# Reshaping a minibinder for a Streptomyces carbohydrate-binding protein

The starting design was a helical minibinder of 86 residues, sitting against strands and loops near the beginning of its target's sequence. That target was a carbohydrate-binding protein from an unclassified Streptomyces, or possibly one domain of it.

Target: MTRAENFDDYGAISLVDESKASGTAVSATADGAWLKFTDARLITGASTVTARLAGAAGTLQVRPGSPTGRLLGTAHFDGTSSPYSYDTVTAPLTGAAKGVRNVCLVLSKGLRLSTFNLGPVSGG

Starting design: GERVIRLKEPGSSIVAELTESQLRAYQEFLRRSKEMPLASEREDHLRSIGVDEKQANNAAIIGHKAFQAKEEGEESVDAFFRRLAQ

Backbone model:
């Protein structure tokens, strides 16, 4: 599991409060907002993305290499009634090409992301 | 005028420019914090010391990383900022 604010680079993102008491999350300030994580272990063997999201309905895309890399998968989020009310969504991913060292998440405007996980498919 | 310190996160587009007075105040804020400050608290502090909105976003991100390094026992807040300074 990876905290969203531990990104290595970004576009159109602001840090926001995860809750009123503690924690940090990221918020997309525009469609096409992106986060980059340079730890290759995040994308190795990944066949699903699981994301903890709040705020506006929208999408989270997973792309290798850069924010415009090949689309591996899209998580769809129905929205919540509050920026502090989080739901978890899961989506399948196609495999990344060999030698990929970065993973990018691309967000639609108004999404808030606290944590995500890139992992193998659970049994069944 | 007052000297401006350019802070750059290696391998990224993340850059913040703060005056010496702003940097000292922000370092003190982070040193005094017992827990990771809320993003809103960091933003309010940066605004209160005169950091404009564009610089404040990147300064908040850099400050989050500095605080993590301190909590993990890797570097003090001051050493972290010194390492990023150009």
């Amino acid at each position: 599991m990876t905290r969203a604010e531990n990104f290595d680079d970004y576009g159109a993102i602001s840090l926001v409060d995860e809750s009123k008491a503690s924690g940090t999350a990221v918020s997309a300030t525009a469609d096409g907002a992106w986060l980059k994580f340079t730890d290759a272990r995040l994308i190795t063997g990944a066949s699903t993305v699981t994301a903890r999201l709040a705020g506006a309905a929208g999408t989270l895309q997973v792309r290798p290499g850069s924010p415009t890399g090949r689309l591996l998968g899209t998580a769809h989020f129905d929205g919540t009634s509050s920026p502090y009310s989080y739901d978890t969504v899961t989506a399948p991913l196609t495999g990344a090409a060999k030698g990929v060292r970065n993973v990018c998440l691309v967000l639609s405007k108004g999404l808030r992301l606290s944590t995500f996980n890139l992992g193998p498919v659970s049994g069944g | 005028g007052e000297r401006v310190i350019r802070l750059k996160e290696p391998g990224s587009s993340i850059v913040a420019e703060l005056t010496e007075s702003q940097l000292r105040a922000y370092q003190e804020f982070l040193r005094r914090s017992k827990e990771m400050p809320l993003a809103s608290e960091r933003e309010d502090h940066l605004r209160s010391i005169g950091v404009d909105e564009k610089q404040a976003n990147n300064a908040a991100i850099i400050g989050h990383k500095a605080f993590q390094a301190k909590e993990e026992g890797e570097e003090s807040v001051d050493a972290f900022f010194r390492r990023l300074a150009q």

Every structure and binding outcome you will meet here was computed, not measured.

The binder's loop residues S12, S13 and I14 met target D9 and Y10. Binder L38, A39 and S40 gathered around target D17, while helix 3 laid I61 against target F7, Y10 and L15, flanked by hydrogen bonds. Each candidate was built on the best design so far, which we'll call the working design.

## S12R and S13K

Versus the starting design, the candidate with S to R at position 12 and S to K at position 13 was predicted to bind far worse. Positive charges looked suited to this acidic patch, and binder R12 did form a salt bridge with target D8. But position 13 lost both hydrogen bonds to target D9, which may have outweighed that gain.

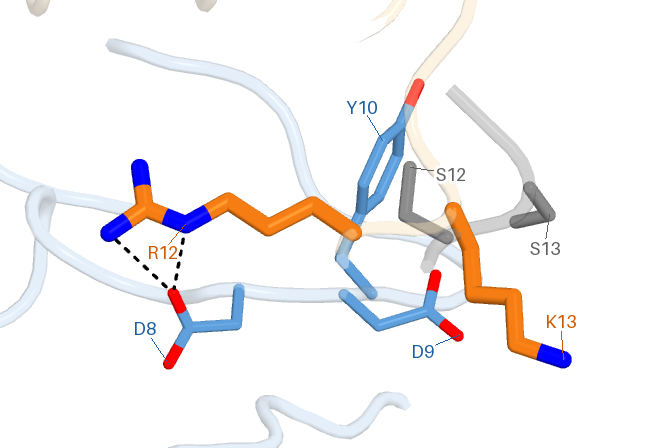
Binder S12R and S13K near target D8, D9 and Y10, with old side chains gray, new ones orange and target residues blue. Dashes in these pictures mark polar contacts in a single prediction; the text counts only contacts that most of the models share.

## S12H, A60W and I61Y

Changing S to H at position 12, A to W at position 60 and I to Y at position 61 brought a large predicted setback. Binder H12 hydrogen-bonded to target D8, and W60 reached target L15. However, Y61 gave up isoleucine's packing against target Y10 and L15, and hydrogen bonds elsewhere broke. The rings may have crowded the helix.

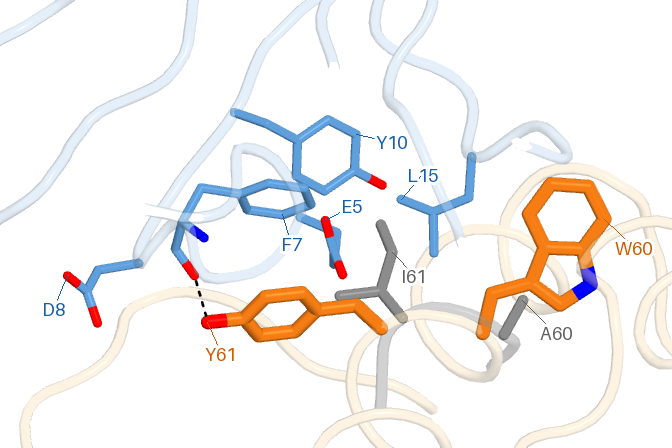
Binder I61Y and A60W near target F7, Y10 and L15.

## L38F, R42T and N57Y

The candidate with L to F at position 38, R to T at position 42 and N to Y at position 57 showed far poorer predicted binding. All three original residues had touched the target. The new binder could not be placed reliably, so contacts offered no explanation.

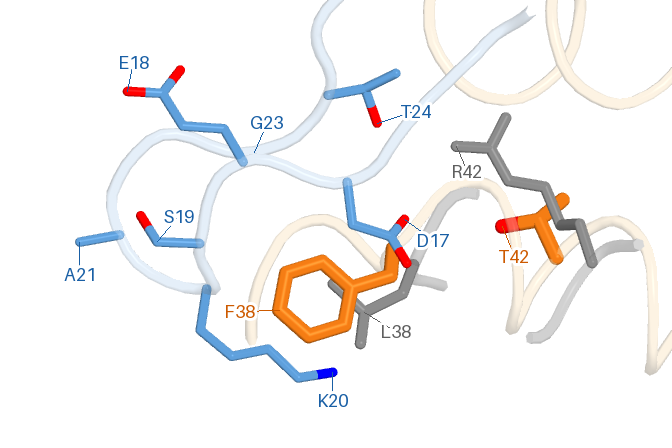
Binder L38F and R42T with target D17 through A21, G23 and T24.

## A60I and I61W

Against the working design, A to I at position 60 with I to W at position 61 was predicted to bind worse. Both new residues touched target L15, and W61 hydrogen-bonded to the target backbone at E5 and F7. Yet position 61 left target Y10, and binder S13 lost its backbone bond to target D9, suggesting that the extra bulk shifted the binder.

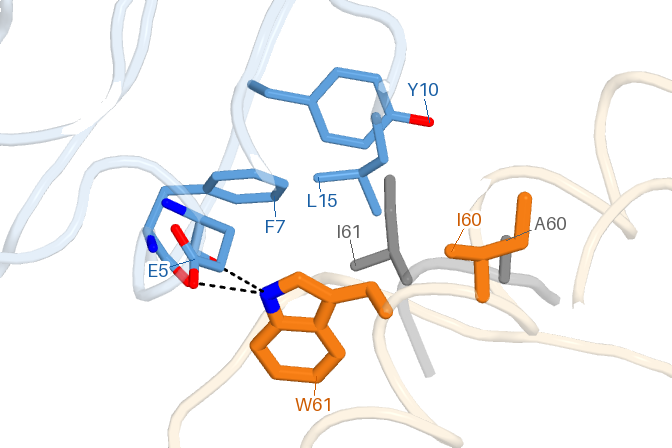
Binder I61W and A60I near target E5, F7, Y10 and L15.

## L38Q, A39Y and A60L

Together, L to Q at position 38, A to Y at position 39 and A to L at position 60 were a major computed setback. Binder Q38 found backbone hydrogen bonds along the target's S19 to G23 loop, while L60 only grazed target L15. Binder S40 lost both bonds to target D17, possibly the costlier side of the trade.

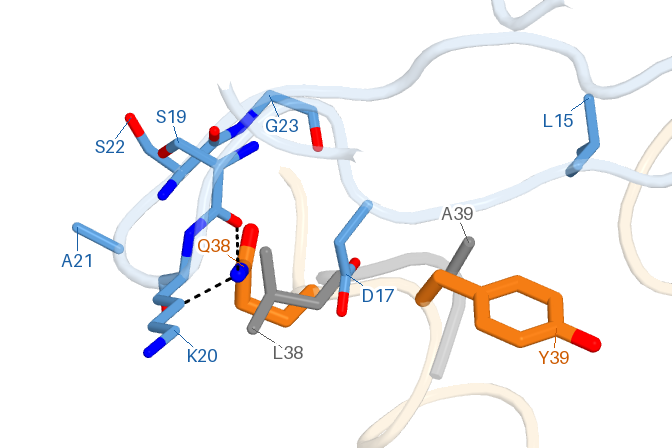
Binder L38Q and A39Y near target L15, D17 and S19 through G23.

## R24E, L38Q and A69P

The candidate carrying R to E at position 24, L to Q at position 38 and A to P at position 69 showed much poorer modelled binding. Binder Q38 again bonded to the target loop, but S13's backbone bond to target D9 and R42's bond to target T24 disappeared. Binder positions 24 and 69 made no lasting contact, though proline may have disturbed helix 3.

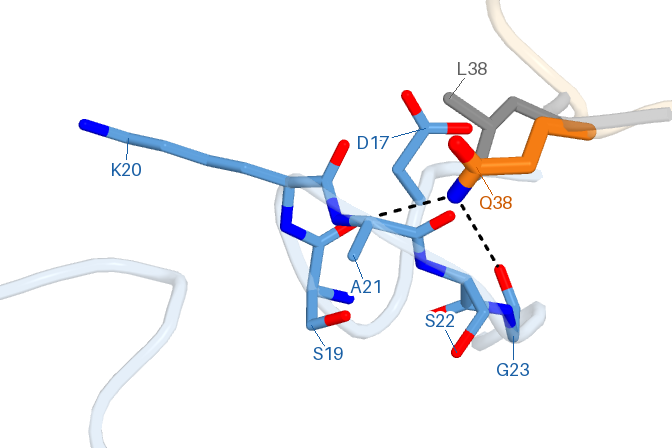
Binder L38Q near target D17 and S19 through G23.

## S13T, E35R and E43K

Versus the working design, the candidate with S to T at position 13, E to R at position 35 and E to K at position 43 was predicted to bind better. Binder T13 kept serine's hydrogen bonds to target D9 and, one methyl larger, added packing. Binder R35 just brushed target A21. Where glutamate had made no steady contact, K43 hydrogen-bonded to target S14 and the backbone of target L15, and lay against that leucine. Lysine's long hydrocarbon stem and amino tip plausibly suited both jobs. All three mutations were carried forward.

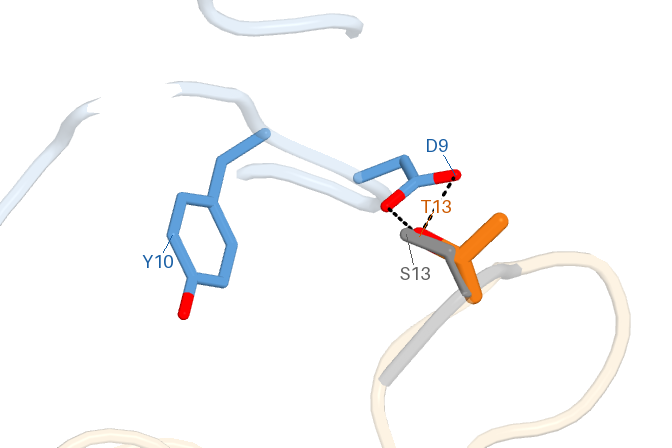
Binder S13T near target D9 and Y10.

## S12P, R35F and I61M

Changing S to P at position 12, R to F at position 35 and I to M at position 61 meant a large predicted setback. Binder M61 kept isoleucine's partners, and F35 had no stable contact. Binder T13 lost its backbone bond to target D9, perhaps because the neighbouring proline constrained the loop.

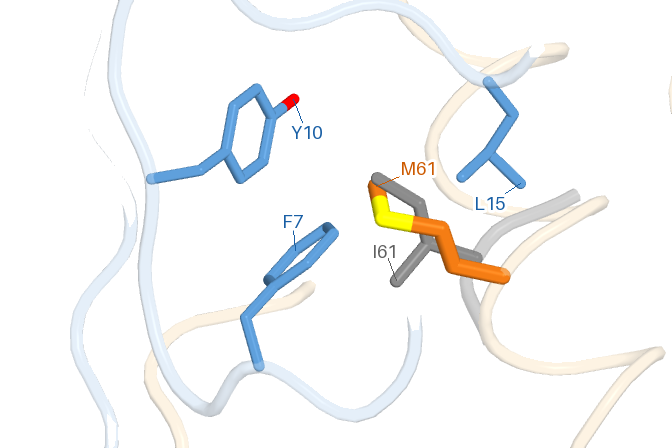
Binder I61M near target F7, Y10 and L15.

## P37T and A39H

The candidate with P to T at position 37 and A to H at position 39 showed far poorer computed binding. Binder A39 had nestled against target L15 and V16, where histidine might not fit. With no dependable model of this complex, that remained a guess.

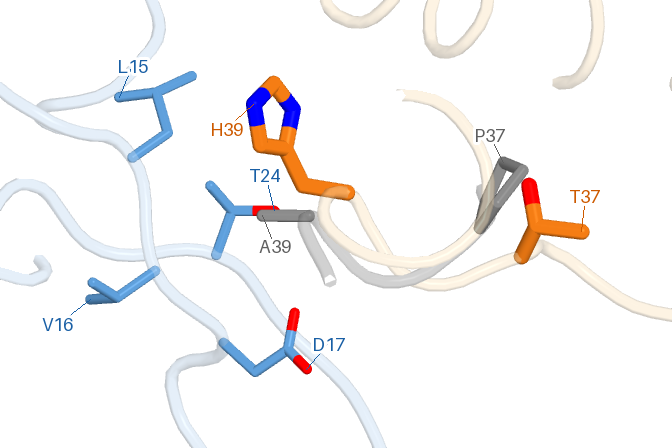
Binder A39H and P37T with target L15, V16, D17 and T24.

## S12T, T13S and L38P

Compared with the working design, the combination of S to T at position 12, T to S at position 13 and L to P at position 38 was predicted to bind about equally well. Binder S13 preserved both bonds to target D9. Binder P38 only skimmed target D17, and N57 traded a bond to target Y10 for one to target S14. These mutations were not kept.

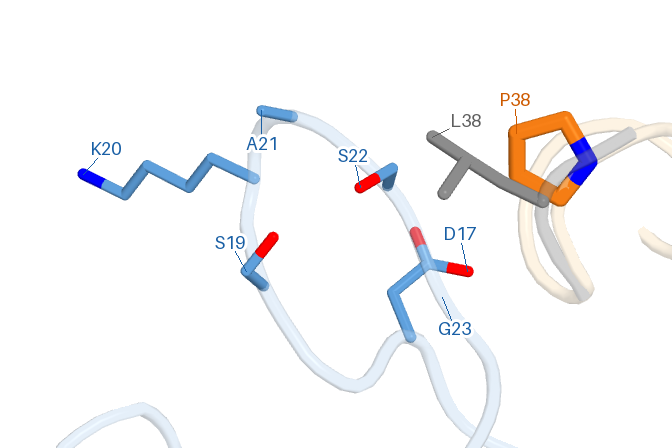
Binder L38P near target D17 and S19 through G23.

## I14T and H64K

Pairing I to T at position 14 with H to K at position 64 was a large computed setback. Binder K64 gained hydrogen bonds to target E5 and N6, but the smaller, more polar T14 lost target F7, and K43 no longer packed against target L15. New polar contacts apparently could not replace that packing.

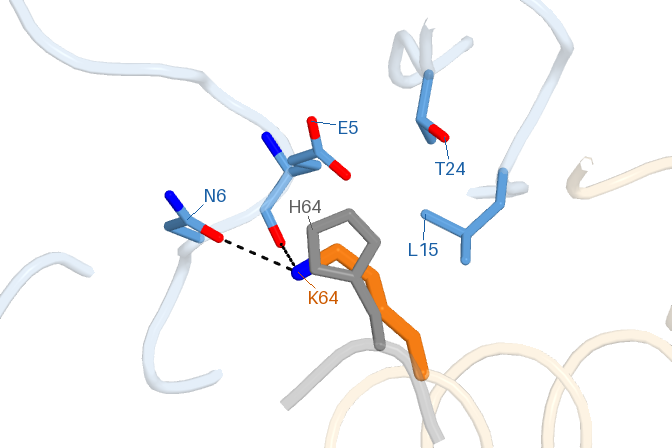
Binder H64K near target E5, N6, L15 and T24.

## T13S and K43E

The candidate reverting T to S at position 13 and K to E at position 43 showed far poorer predicted binding. Binder S13 still bonded to target D9, whereas E43 lost all of lysine's contacts. Since S13 had been tolerated in another combination, losing K43 was the likelier cause.

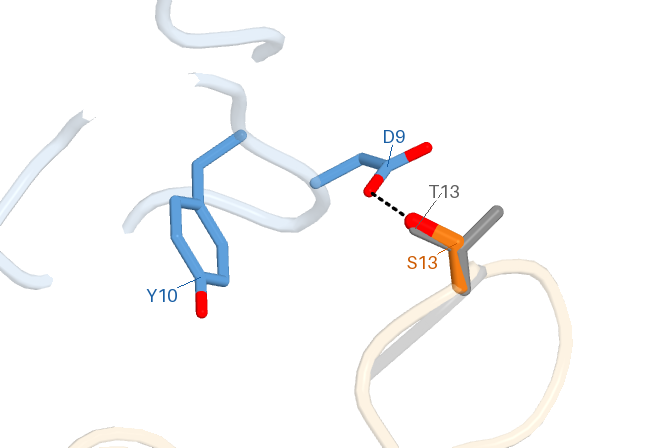
Binder T13S near target D9 and Y10.

## N57Y and Q68L

Against the working design, N to Y at position 57 with Q to L at position 68 was predicted to bind far worse. Binder Y57 rested on target S14, without asparagine's hydrogen bonds to target Y10, I13 and L15. Leucine could not replace glutamine's bond to target N6. Amides seemed better matched to these partners.

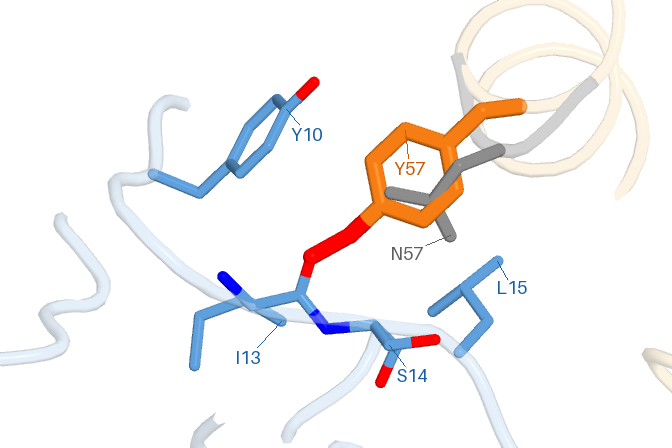
Binder N57Y near target Y10, I13, S14 and L15.

## R42K and A56V

Together, R to K at position 42 and A to V at position 56 were a predicted improvement, and both joined the working design. Binder K42 gave up arginine's hydrogen bond to target T24 and only grazed target L15, while V56 made no consistent contact. The contacts did not explain this gain.

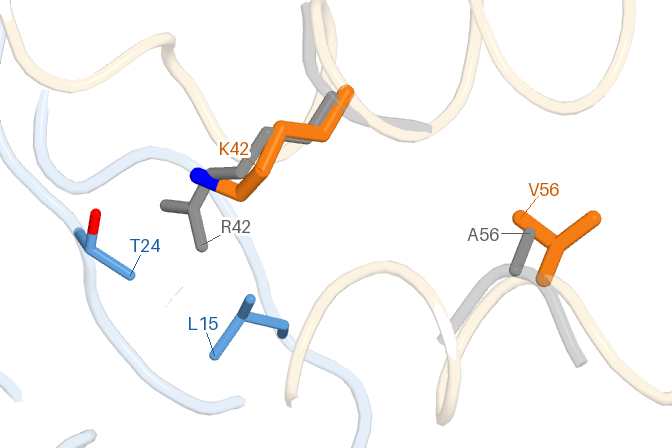
Binder R42K and A56V with target L15 and T24.

## S40E and K42E

The candidate with S to E at position 40 and K to E at position 42 showed much poorer modelled binding. Binder position 40 lost both hydrogen bonds to target D17, while position 42 remained marginal. Serine's hydroxyl had suited that carboxylate, which glutamate probably repelled.

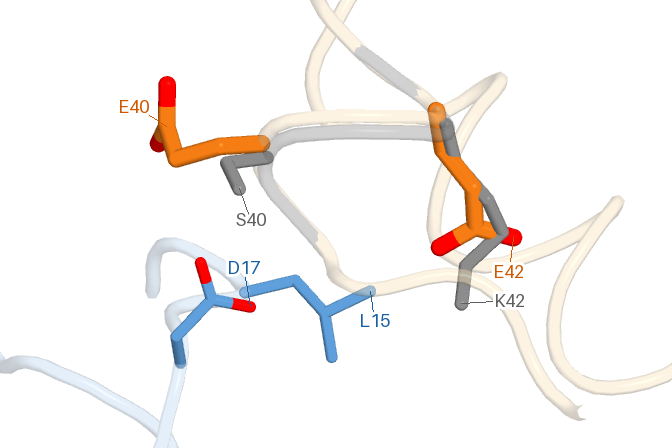
Binder S40E and K42E near target L15 and D17.

## L38N, N58F and K65W

Versus the working design, the candidate with L to N at position 38, N to F at position 58 and K to W at position 65 was predicted to bind far worse. Binder N38 lost touch with target S22. Binder F58 and W65 lay against target Y10 and F7 respectively, but without the earlier hydrogen bonds. Aromatic packing seemed a poor substitute.

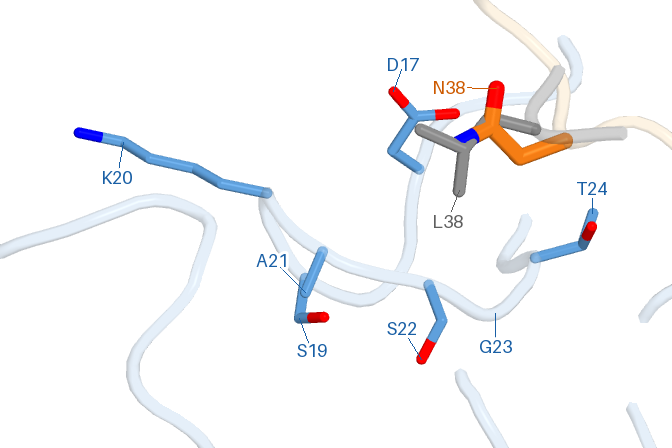
Binder L38N near target D17 and S19 through T24.

## The final design: S13T, E35R, R42K, E43K and A56V

The best design overall carried these five mutations. It was predicted to bind far better than the start, with a confidently modelled interface.

Final design: GERVIRLKEPGSTIVAELTESQLRAYQEFLRRSKRMPLASEKKDHLRSIGVDEKQVNNAAIIGHKAFQAKEEGEESVDAFFRRLAQ

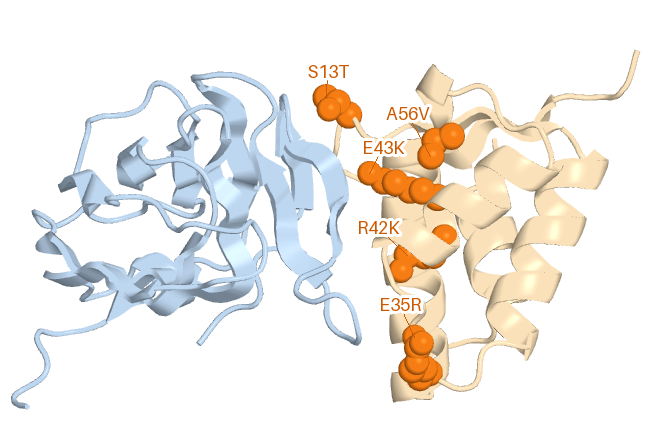
The final complex, with the target pale blue, the binder pale orange and mutated side chains as orange spheres.

So what did this target want? The predictions favored small hydroxyl side chains facing its aspartates: T or S at binder position 13 for target D9, and S at position 40 for target D17, beside a small A39. They favored isoleucines at binder positions 14 and 61 against target F7 and Y10, and a lysine at position 43 reaching target S14 and L15. Along helix 3, they favored keeping the hydrogen bonds of binder N57, N58, K65 and Q68.

They argued against bulky rings at binder positions 39, 57, 58, 60, 61 and 65, acids at 40 and 43, and new contacts bought at the expense of bonds to target D9 or D17. Because the mutations came in groups, each of these preferences remained an inference.